Side-chain swaps in an antibody Fv against a HicB-like antitoxin

The target was a HicB-like antitoxin domain-containing protein from Enterobacterales, possibly just one domain of the full protein. The site was a set of beta strands with nearby loops and helices, mixing hydrophobic patches with acidic side chains.

Target sequence: MLYPAFIEIDTDGTASGWFPDVDGCIFAGKDIDEACADAASAIRAHFEALVENELKIPAPKPMQEHIIANAAEYTGGQWAVINVDGNQVN

Starting Fv: VH: QVHLVQSGSELKKPGASVKVSCKASGYTFTDDYMKWVRQAPGQGLEWMGWINVGTGLPAYAQGFTGRFVFSLDTSVDTAFLEISSLKTEDTGIYYCATAGSSDVSSSSLDRFILDVWGRGTLVTVSS VL: QSVLTQPPSASGTPGQSVNISCSGSSSDTGIILVYWYQQLPGTAPKLLIYRNKKRPSGVPDRFSGSKSDTSASLAISGLRSEDEADYYCATLLGSKNKWLFGGGTKLTVL

A model of the two together, with the target as the first chain:
């Protein structure tokens, strides 16, 4: 499944962000490429913890719904889409 | 105003149990994480872990996965740390902390910040 | 396992500037988002700097943070006697959603 991630980039190139659909899942990197790699790792680890604790994995919403719901939070950054389908053979 | 009130000092013998409380006020308790930090006498800060107050999902740092339990009573906006089979090495001050108000940025990155701290609960384990 | 290294002590006189360093253990991955805490004697820690260089409301601008690839620094300018405290760097390990604290630096104001 594809999850939108919002990424803020600082003046020194440091990138950090979160998944609007996945409460408490954050990531960071020295640049946007490293931040996206950390994002994929963070969301997979987060979902494993949810499953281990018998909690429901949240479904992704289109990024447009997030922008409409809270436009002020999603200014000055970039969107990425992270694939979290751990079942790669399906 | 965001505020964390911790329970009072505890004097225990090895093998006993203790339950430290952390009562929150001034923010929506279920929208945040409650973080726990230990400080042994004369030592630095030690990360213990957190609990997601909205889901009840705990995460424990390495070394805190056995005798240490985070729990909640959301009806009274209170988080708890329980330590079983106390050892003398468990002596220290136990802090709760939260992001609380939006004094820092409202970015979701800031939900994990240790911005508002309780005053700490001294737990002394002595024979 | 990642470790944040701080000097165990630092000192300065009133009006001077002091820097407190914070270094990652190794490799190019340890220090991305850095936080600084002040702990006055007998009190809980107080957040000074978040996300490398940002200050919470009420923290004066004589406290500033900076970061390079493998290290971070807290600078305190216009040093005052009330700045005598322990200072901790911390990093949030994004993919692990957990904190790593430095060992702390005891600042003495002479």
């Amino acid at each position: 499944m594809l999850y939108p991630a919002f990424i803020e980039i600082d003046t020194d190139g440091t990138a950090s962000g979160w998944f609007p659909d996945v409460d408490g899942c954050i990531f960071a990197g020295k640049d946007i490429d490293e931040a996206c790699a950390d994002a994929a790792s963070a969301i997979r680890a987060h979902f494993e913890a949810l499953v281990e604790n018998e909690l429901k994995i949240p479904a992704p919403k289109p990024m447009q719904e997030h922008i409409i719901a809270n436009a002020a939070e999603y200014t000055g950054g970039q969107w990425a889409v992270i694939n979290v389908d751990g079942n790669q053979v399906n | 105003q965001v505020h964390l009130v911790q329970s009072g000092s505890e004097l225990k013998k090895p093998g006993a149990s203790v339950k430290v409380s952390c009562k929150a006020s001034g923010y929506t308790f279920t929208d945040d994480y409650m973080k726990w930090v230990r400080q042994a006498p004369g030592q630095g800060l030690e990360w213990m872990g957190w609990i997601n107050v909205g889901t009840g999902l705990p995460a424990y740092a390495q070394g805190f996965t056995g005798r240490f339990v985070f729990s909640l009573d959301t009806s009274v906006d209170t988080a708890f740390l329980e330590i079983s089979s106390l050892k003398t090495e468990d002596t220290g001050i136990y802090y709760c902390a939260t992001a609380g108000s939006s004094d820092v940025s409202s970015s979701s990155l800031d939900r994990f910040i240790l911005d508002v701290w309780g005053r700490g609960t001294l737990v002394t384990v002595s024979s | 396992q990642s470790v944040l290294t701080q000097p165990p002590s630092a000192s300065g006189t009133p009006g001077q500037s002091v820097n407190i360093s914070c270094s990652g253990s190794s490799s190019d991955t340890g220090i991305i988002l850095v936080y600084w805490y002040q702990q006055l004697p007998g009190t809980a820690p107080k957040l000074l700097i978040y996300r490398n260089k940002k200050r919470p409301s009420g923290v004066p601008d004589r406290f500033s943070g900076s970061k390079s690839d493998t290290s971070a620094s807290l600078a305190i300018s216009g040093l005052r006697s009330e700045d005598e405290a322990d200072y901790y760097c911390a990093t949030l390990l994004g993919s692990k959603n957990k904190w790593l604290f430095g060992g702390g630096t005891k600042l003495t104001v002479l």

All structures and binding effects below were computed, and none was measured. HC and LC mark the antibody's heavy and light chains, numbered sequentially along each rather than by an antibody scheme. Each trial was compared with the parent sequence, meaning the best design up to that point.

Trial 1 was HC S108P, in CDR-H3, where the serine lay against target Trp18 and hydrogen-bonded to Glu73. Predicted affinity rose, and the swap entered the parent sequence. Proline gave up the hydrogen bond but packed against both residues, while HC Ser107 lost its contact with Trp18. Proline rings sit well on aromatic side chains and also restrict the backbone, so the gain may have come from a better fit, a steadier loop or both.

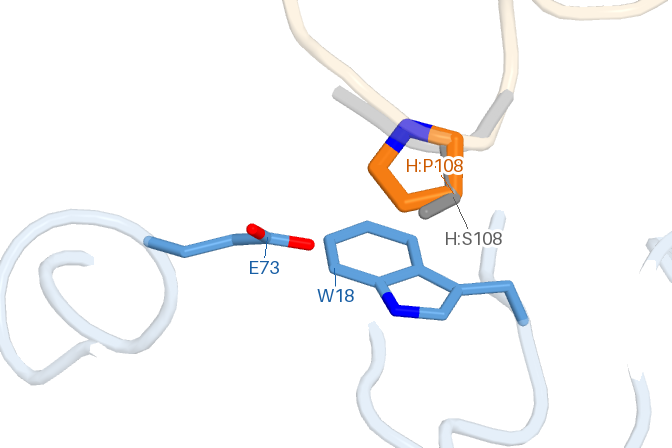
HC S108P beside target Trp18 and Glu73, with the old side chain in gray, the new one in orange and target residues in blue. Only one of the repeated predictions is pictured each time, with dashes for its possible hydrogen bonds; the text goes by what most predictions agree on, which may be fewer bonds.

In trial 2, HC P108G took that ring away from target Trp18 and Glu73. The swap was computed to be unfavorable. Glycine only grazed Trp18, Ile26 and Glu73, although HC Ser107 returned to Trp18. With no side chain and a very flexible backbone, glycine probably supplied neither the packing nor the restraint of proline.

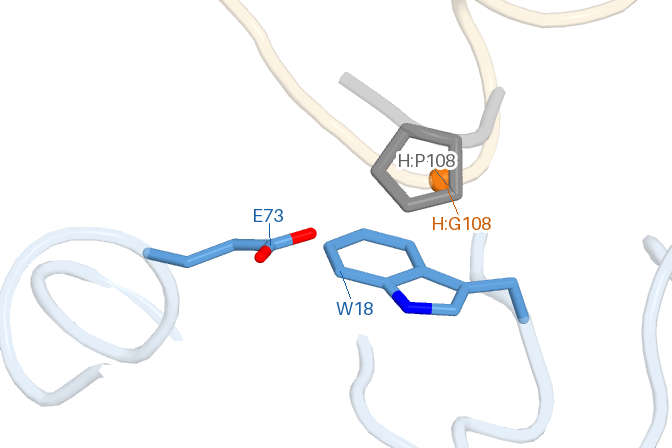
HC P108G with target Trp18 and Glu73.

Trial 3 combined HC L57P in CDR-H2 with LC L33R in CDR-L1. The HC leucine had rested on target Asn53 and Leu55, and the LC leucine on Ser16 and Ala28. Predicted affinity fell sharply, and no reliable bound arrangement emerged, so there were no new contacts to read. Proline could have distorted its loop, and arginine brought a long, charged side chain to a spot lined by small, neutral ones. Either or both could have been responsible.

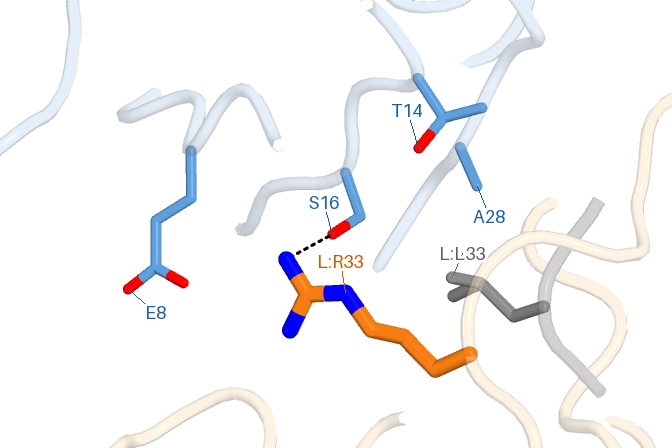
LC L33R with target Glu8, Thr14, Ser16 and Ala28.

Trial 4, HC F112Y, added a hydroxyl to a CDR-H3 ring that sat on target Gly24 and Ile26. Predicted affinity fell. Tyrosine kept that packing and also hydrogen-bonded to the Gly24 backbone, so the contacts alone did not explain the loss. Possibly the new bond failed to repay the cost of stripping water from the hydroxyl.

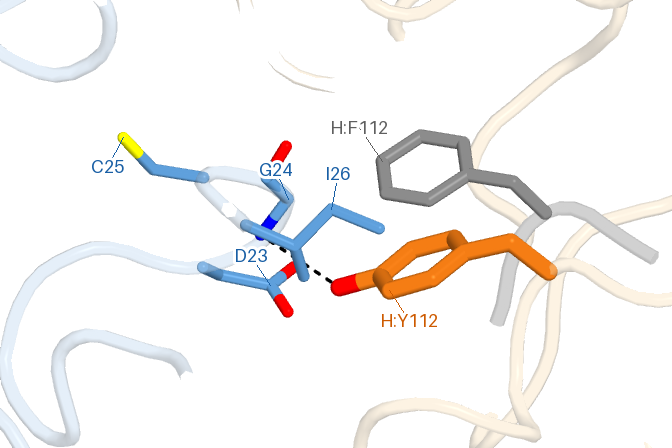
HC F112Y with target Asp23, Gly24, Cys25 and Ile26.

HC L57G, in trial 5, removed the side chain that covered target Asn53 and Leu55. This was computed to be strongly unfavorable. Glycine kept only a faint contact with Leu55, and a new hydrogen bond from HC Tyr33 to the target's Gly24 backbone did not compensate. Since this swap came alone, it suggested that the leucine's hydrophobic bulk mattered, though a looser loop may have added to the loss.

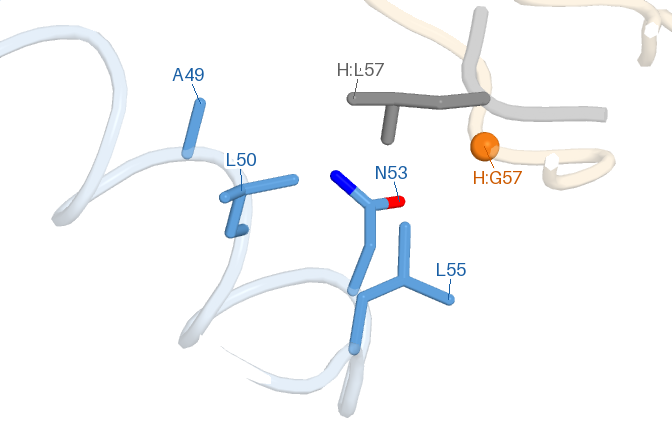
HC L57G with target Ala49, Leu50, Asn53 and Leu55.

Trial 6 paired HC Y33F in CDR-H1 with LC K53R in CDR-L2. The tyrosine had packed against target Gly24, while the lysine made a salt bridge to Asp10 and a hydrogen bond to Thr11. Together the swaps raised predicted affinity, and both were carried forward. Phenylalanine touched Asp23 as well as Gly24, arginine kept the salt bridge without the Thr11 bond in this model, and HC Leu57 reached target Leu50. Dropping a hydroxyl may have eased packing, and arginine's broad guanidinium group pairs well with a carboxylate, but neither swap could be credited separately.

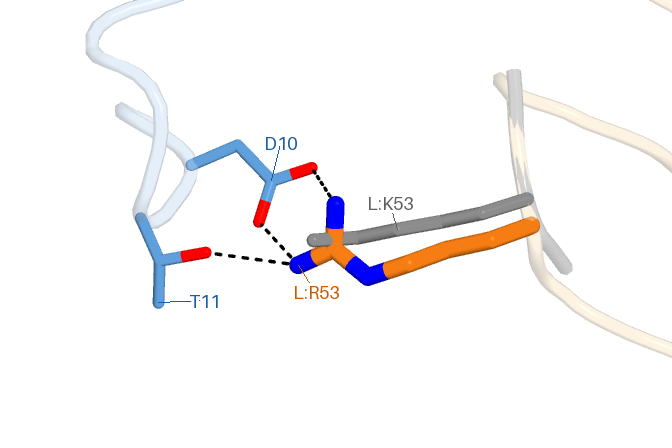
LC K53R with target Asp10 and Thr11.

Trial 7 was LC R53E, which reversed the charge of the residue paired with target Asp10. Predicted affinity dropped. The glutamate sat close to Asp10, so an attraction had most likely become a repulsion.

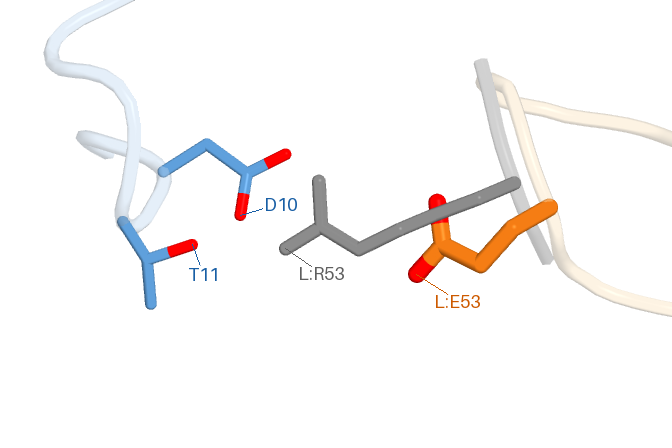
LC R53E with target Asp10 and Thr11.

In trial 8, HC V53A trimmed a CDR-H2 residue that had no consistent contact with the target. The change was computed to be favorable and became part of the parent sequence. Alanine made no steady contact either, but HC Pro58 now met target Asn53, and LC Leu93 settled onto Ile26 and Ala28. Meanwhile HC Phe33 left Asp23 and LC Ser95 left Ser41. The effect was presumably indirect, perhaps because the smaller side chain let the Fv sit a little differently.

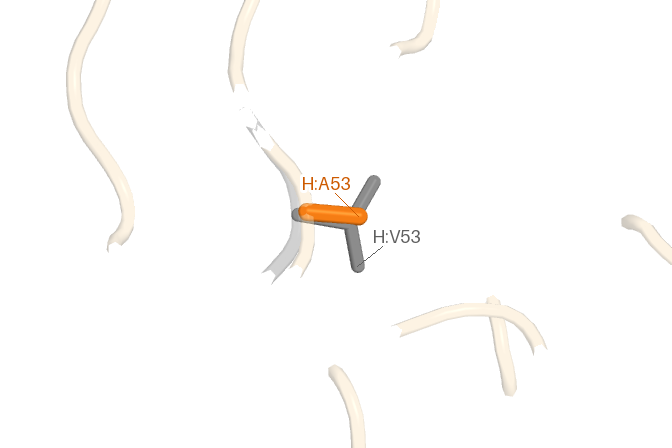
HC V53A, with no target residue close enough to be drawn.

Trial 9 changed adjacent CDR-H3 residues with HC P108V and L109S. The proline had packed on target Trp18 and Glu73, and the leucine had lain across Ser16, Gly17, Trp18 and Ile26. Predicted affinity fell steeply, and the complex could not be modelled with confidence. A small, polar serine would be expected to leave that strand surface poorly covered, but the proline was lost too, so the cause could not be assigned to one swap.

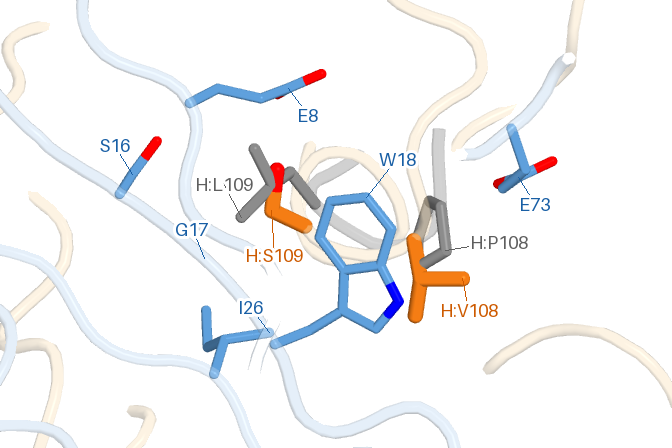
HC P108V and L109S with target Glu8, Ser16, Gly17, Trp18, Ile26 and Glu73.

Trial 10, HC D115G, replaced a CDR-H3 aspartate that made no lasting target contact. It was computed to be unfavorable. Glycine also stayed clear of the target, while LC Leu93 came off Ile26 and Ala28, and LC Ser95 gained a backbone hydrogen bond to Asp38 and a contact with Ser41. The aspartate may have helped shape the base of the loop, though the contacts did not establish that.

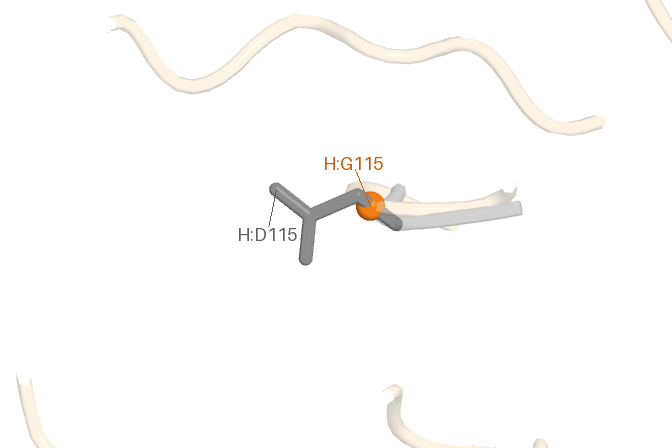
HC D115G, with no target residue near enough to show.

For trial 11, LC L92V shortened a CDR-L3 side chain that by then only brushed target Ile26. Predicted affinity was essentially unchanged, and the parent sequence kept leucine. Valine brushed Ile26 in the same way, HC Phe33 regained Asp23, and LC Leu93 lost Ile26 and Ala28. So marginal a contact apparently tolerated either side chain.

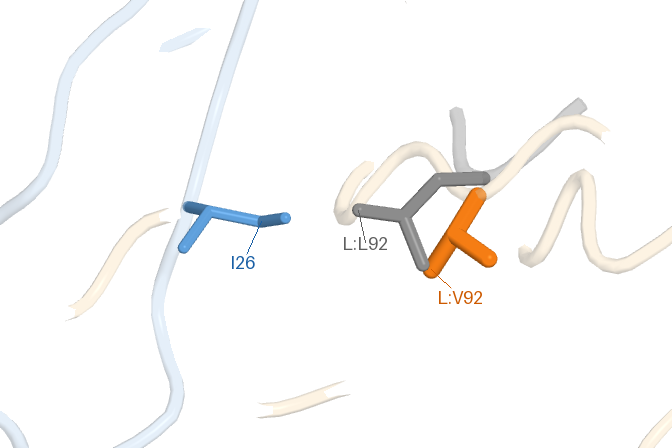
LC L92V with target Ile26.

Trial 12 was HC P108I, putting a larger hydrophobic residue in place of the ring on target Trp18 and Glu73. The result was a large fall in predicted affinity. Isoleucine still packed against both, and the only contact lost was between LC Leu93 and target Ile26, which hardly explained so big a change. Hydrophobicity alone seemed insufficient here, pointing to proline's compact shape or its hold on the backbone.

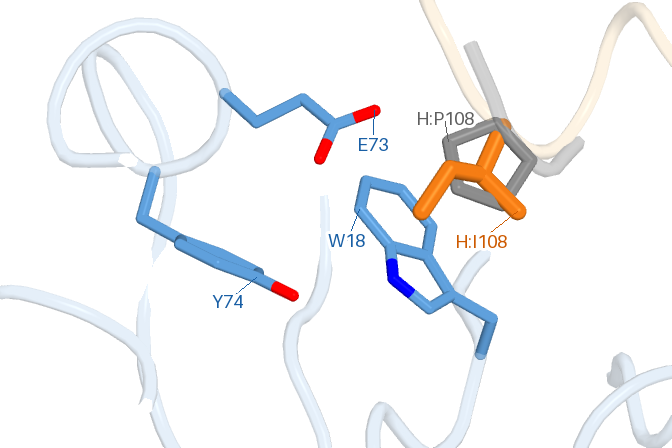
HC P108I with target Trp18, Glu73 and Tyr74.

In trial 13, HC D103G removed another CDR-H3 aspartate without a steady target partner. The swap was computed to be roughly neutral and was not kept. Glycine found no partner either. HC Phe33 picked up target Asp23 and LC Ser95 picked up Ser41, while LC Leu93 again left Ile26 and Ala28. Those Leu93 contacts could evidently disappear without a clear predicted penalty.

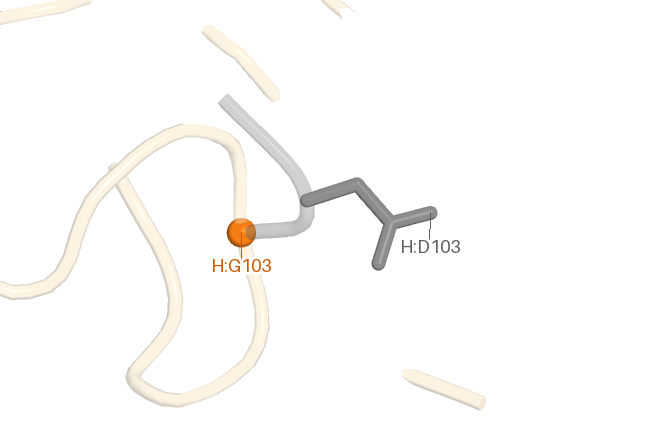
HC D103G, with no target residue within drawing range.

Trial 14 repeated HC P108G in the updated parent sequence, where proline still rested on target Trp18 and Glu73. Predicted affinity fell again. This time glycine formed a backbone hydrogen bond to Glu73 but no longer packed on Trp18. Other contacts shifted too, with LC Asn52 bonding to target Asp10 and LC Leu33 leaving Ala28. As with the original serine, a hydrogen bond to Glu73 appeared to be worth less than the proline ring.

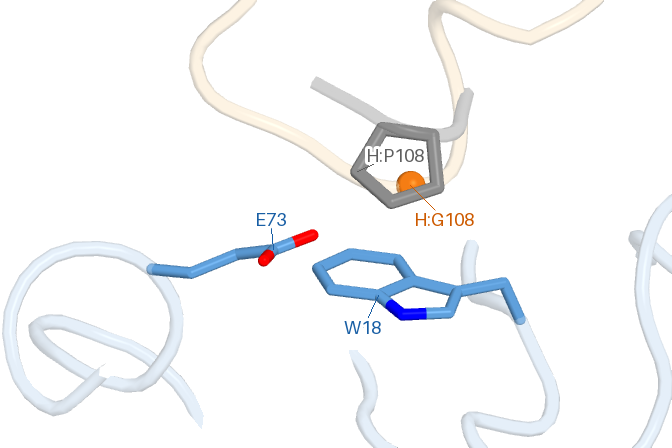
HC P108G in the updated parent sequence, with target Trp18 and Glu73.

Trial 15 combined HC L57V with LC L93M. The HC leucine had spanned target Ala49, Leu50, Asn53 and Leu55, and the LC leucine, in CDR-L3, had covered Ile26, Phe27 and Ala28. The pair was computed to be highly unfavorable. Valine held Asn53 and Leu55 but fell short of Ala49 and Leu50, methionine made no stable contact, and HC Pro58 lost Asn53. Reduced hydrophobic coverage was the likely cause, although each swap's share was unknown.

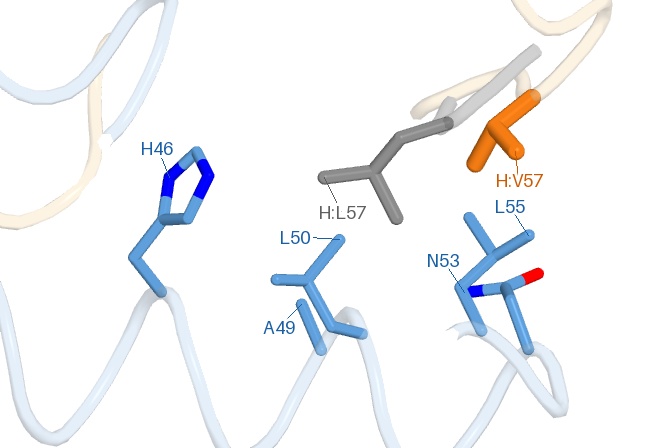
HC L57V with target His46, Ala49, Leu50, Asn53 and Leu55.

The best design overall came from trial 8 and carried HC Y33F, V53A and S108P with LC K53R. Its predicted affinity was far above that of the start, with moderate confidence in the modelled interface.

Final Fv: VH: QVHLVQSGSELKKPGASVKVSCKASGYTFTDDFMKWVRQAPGQGLEWMGWINAGTGLPAYAQGFTGRFVFSLDTSVDTAFLEISSLKTEDTGIYYCATAGSSDVSSSPLDRFILDVWGRGTLVTVSS VL: QSVLTQPPSASGTPGQSVNISCSGSSSDTGIILVYWYQQLPGTAPKLLIYRNRKRPSGVPDRFSGSKSDTSASLAISGLRSEDEADYYCATLLGSKNKWLFGGGTKLTVL

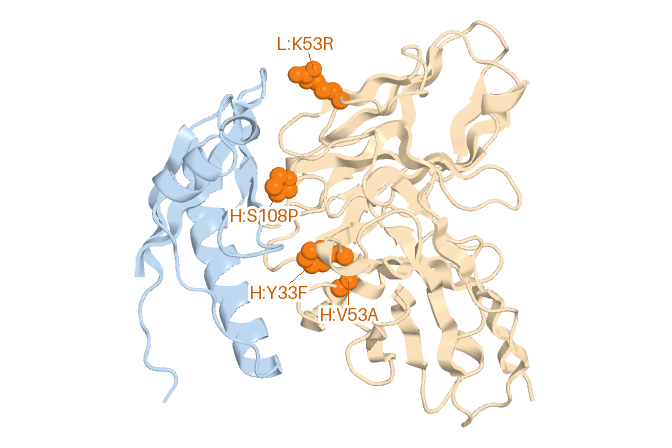
The final complex, with the target in pale blue, the Fv in pale orange and side chains that differ from the start as orange spheres.

For this target, the predictions favored close nonpolar packing flanked by positive charge. The clearest preferences were proline at HC 108 against target Trp18, leucine at HC 57 over the Ala49 to Leu55 patch, phenylalanine at HC 112 on Gly24 and Ile26, and a basic residue at LC 53 facing Asp10. A small alanine at HC 53 and the aspartate at HC 115 seemed to help indirectly.

The favored design also had HC Phe33 on target Gly24, with HC Leu109, LC Leu33 and LC Leu93 covering the strands, though none of these was changed alone. HC Arg111 and Asn52 engaged target Asp23, LC Arg51 paired with Glu8, and LC Ile32 packed along Ala28 to Lys30, but those positions were never varied. The predictions argued against removing the HC 57 side chain, putting glycine or isoleucine at HC 108, adding a hydroxyl at HC 112, or facing target Asp10 with an acid.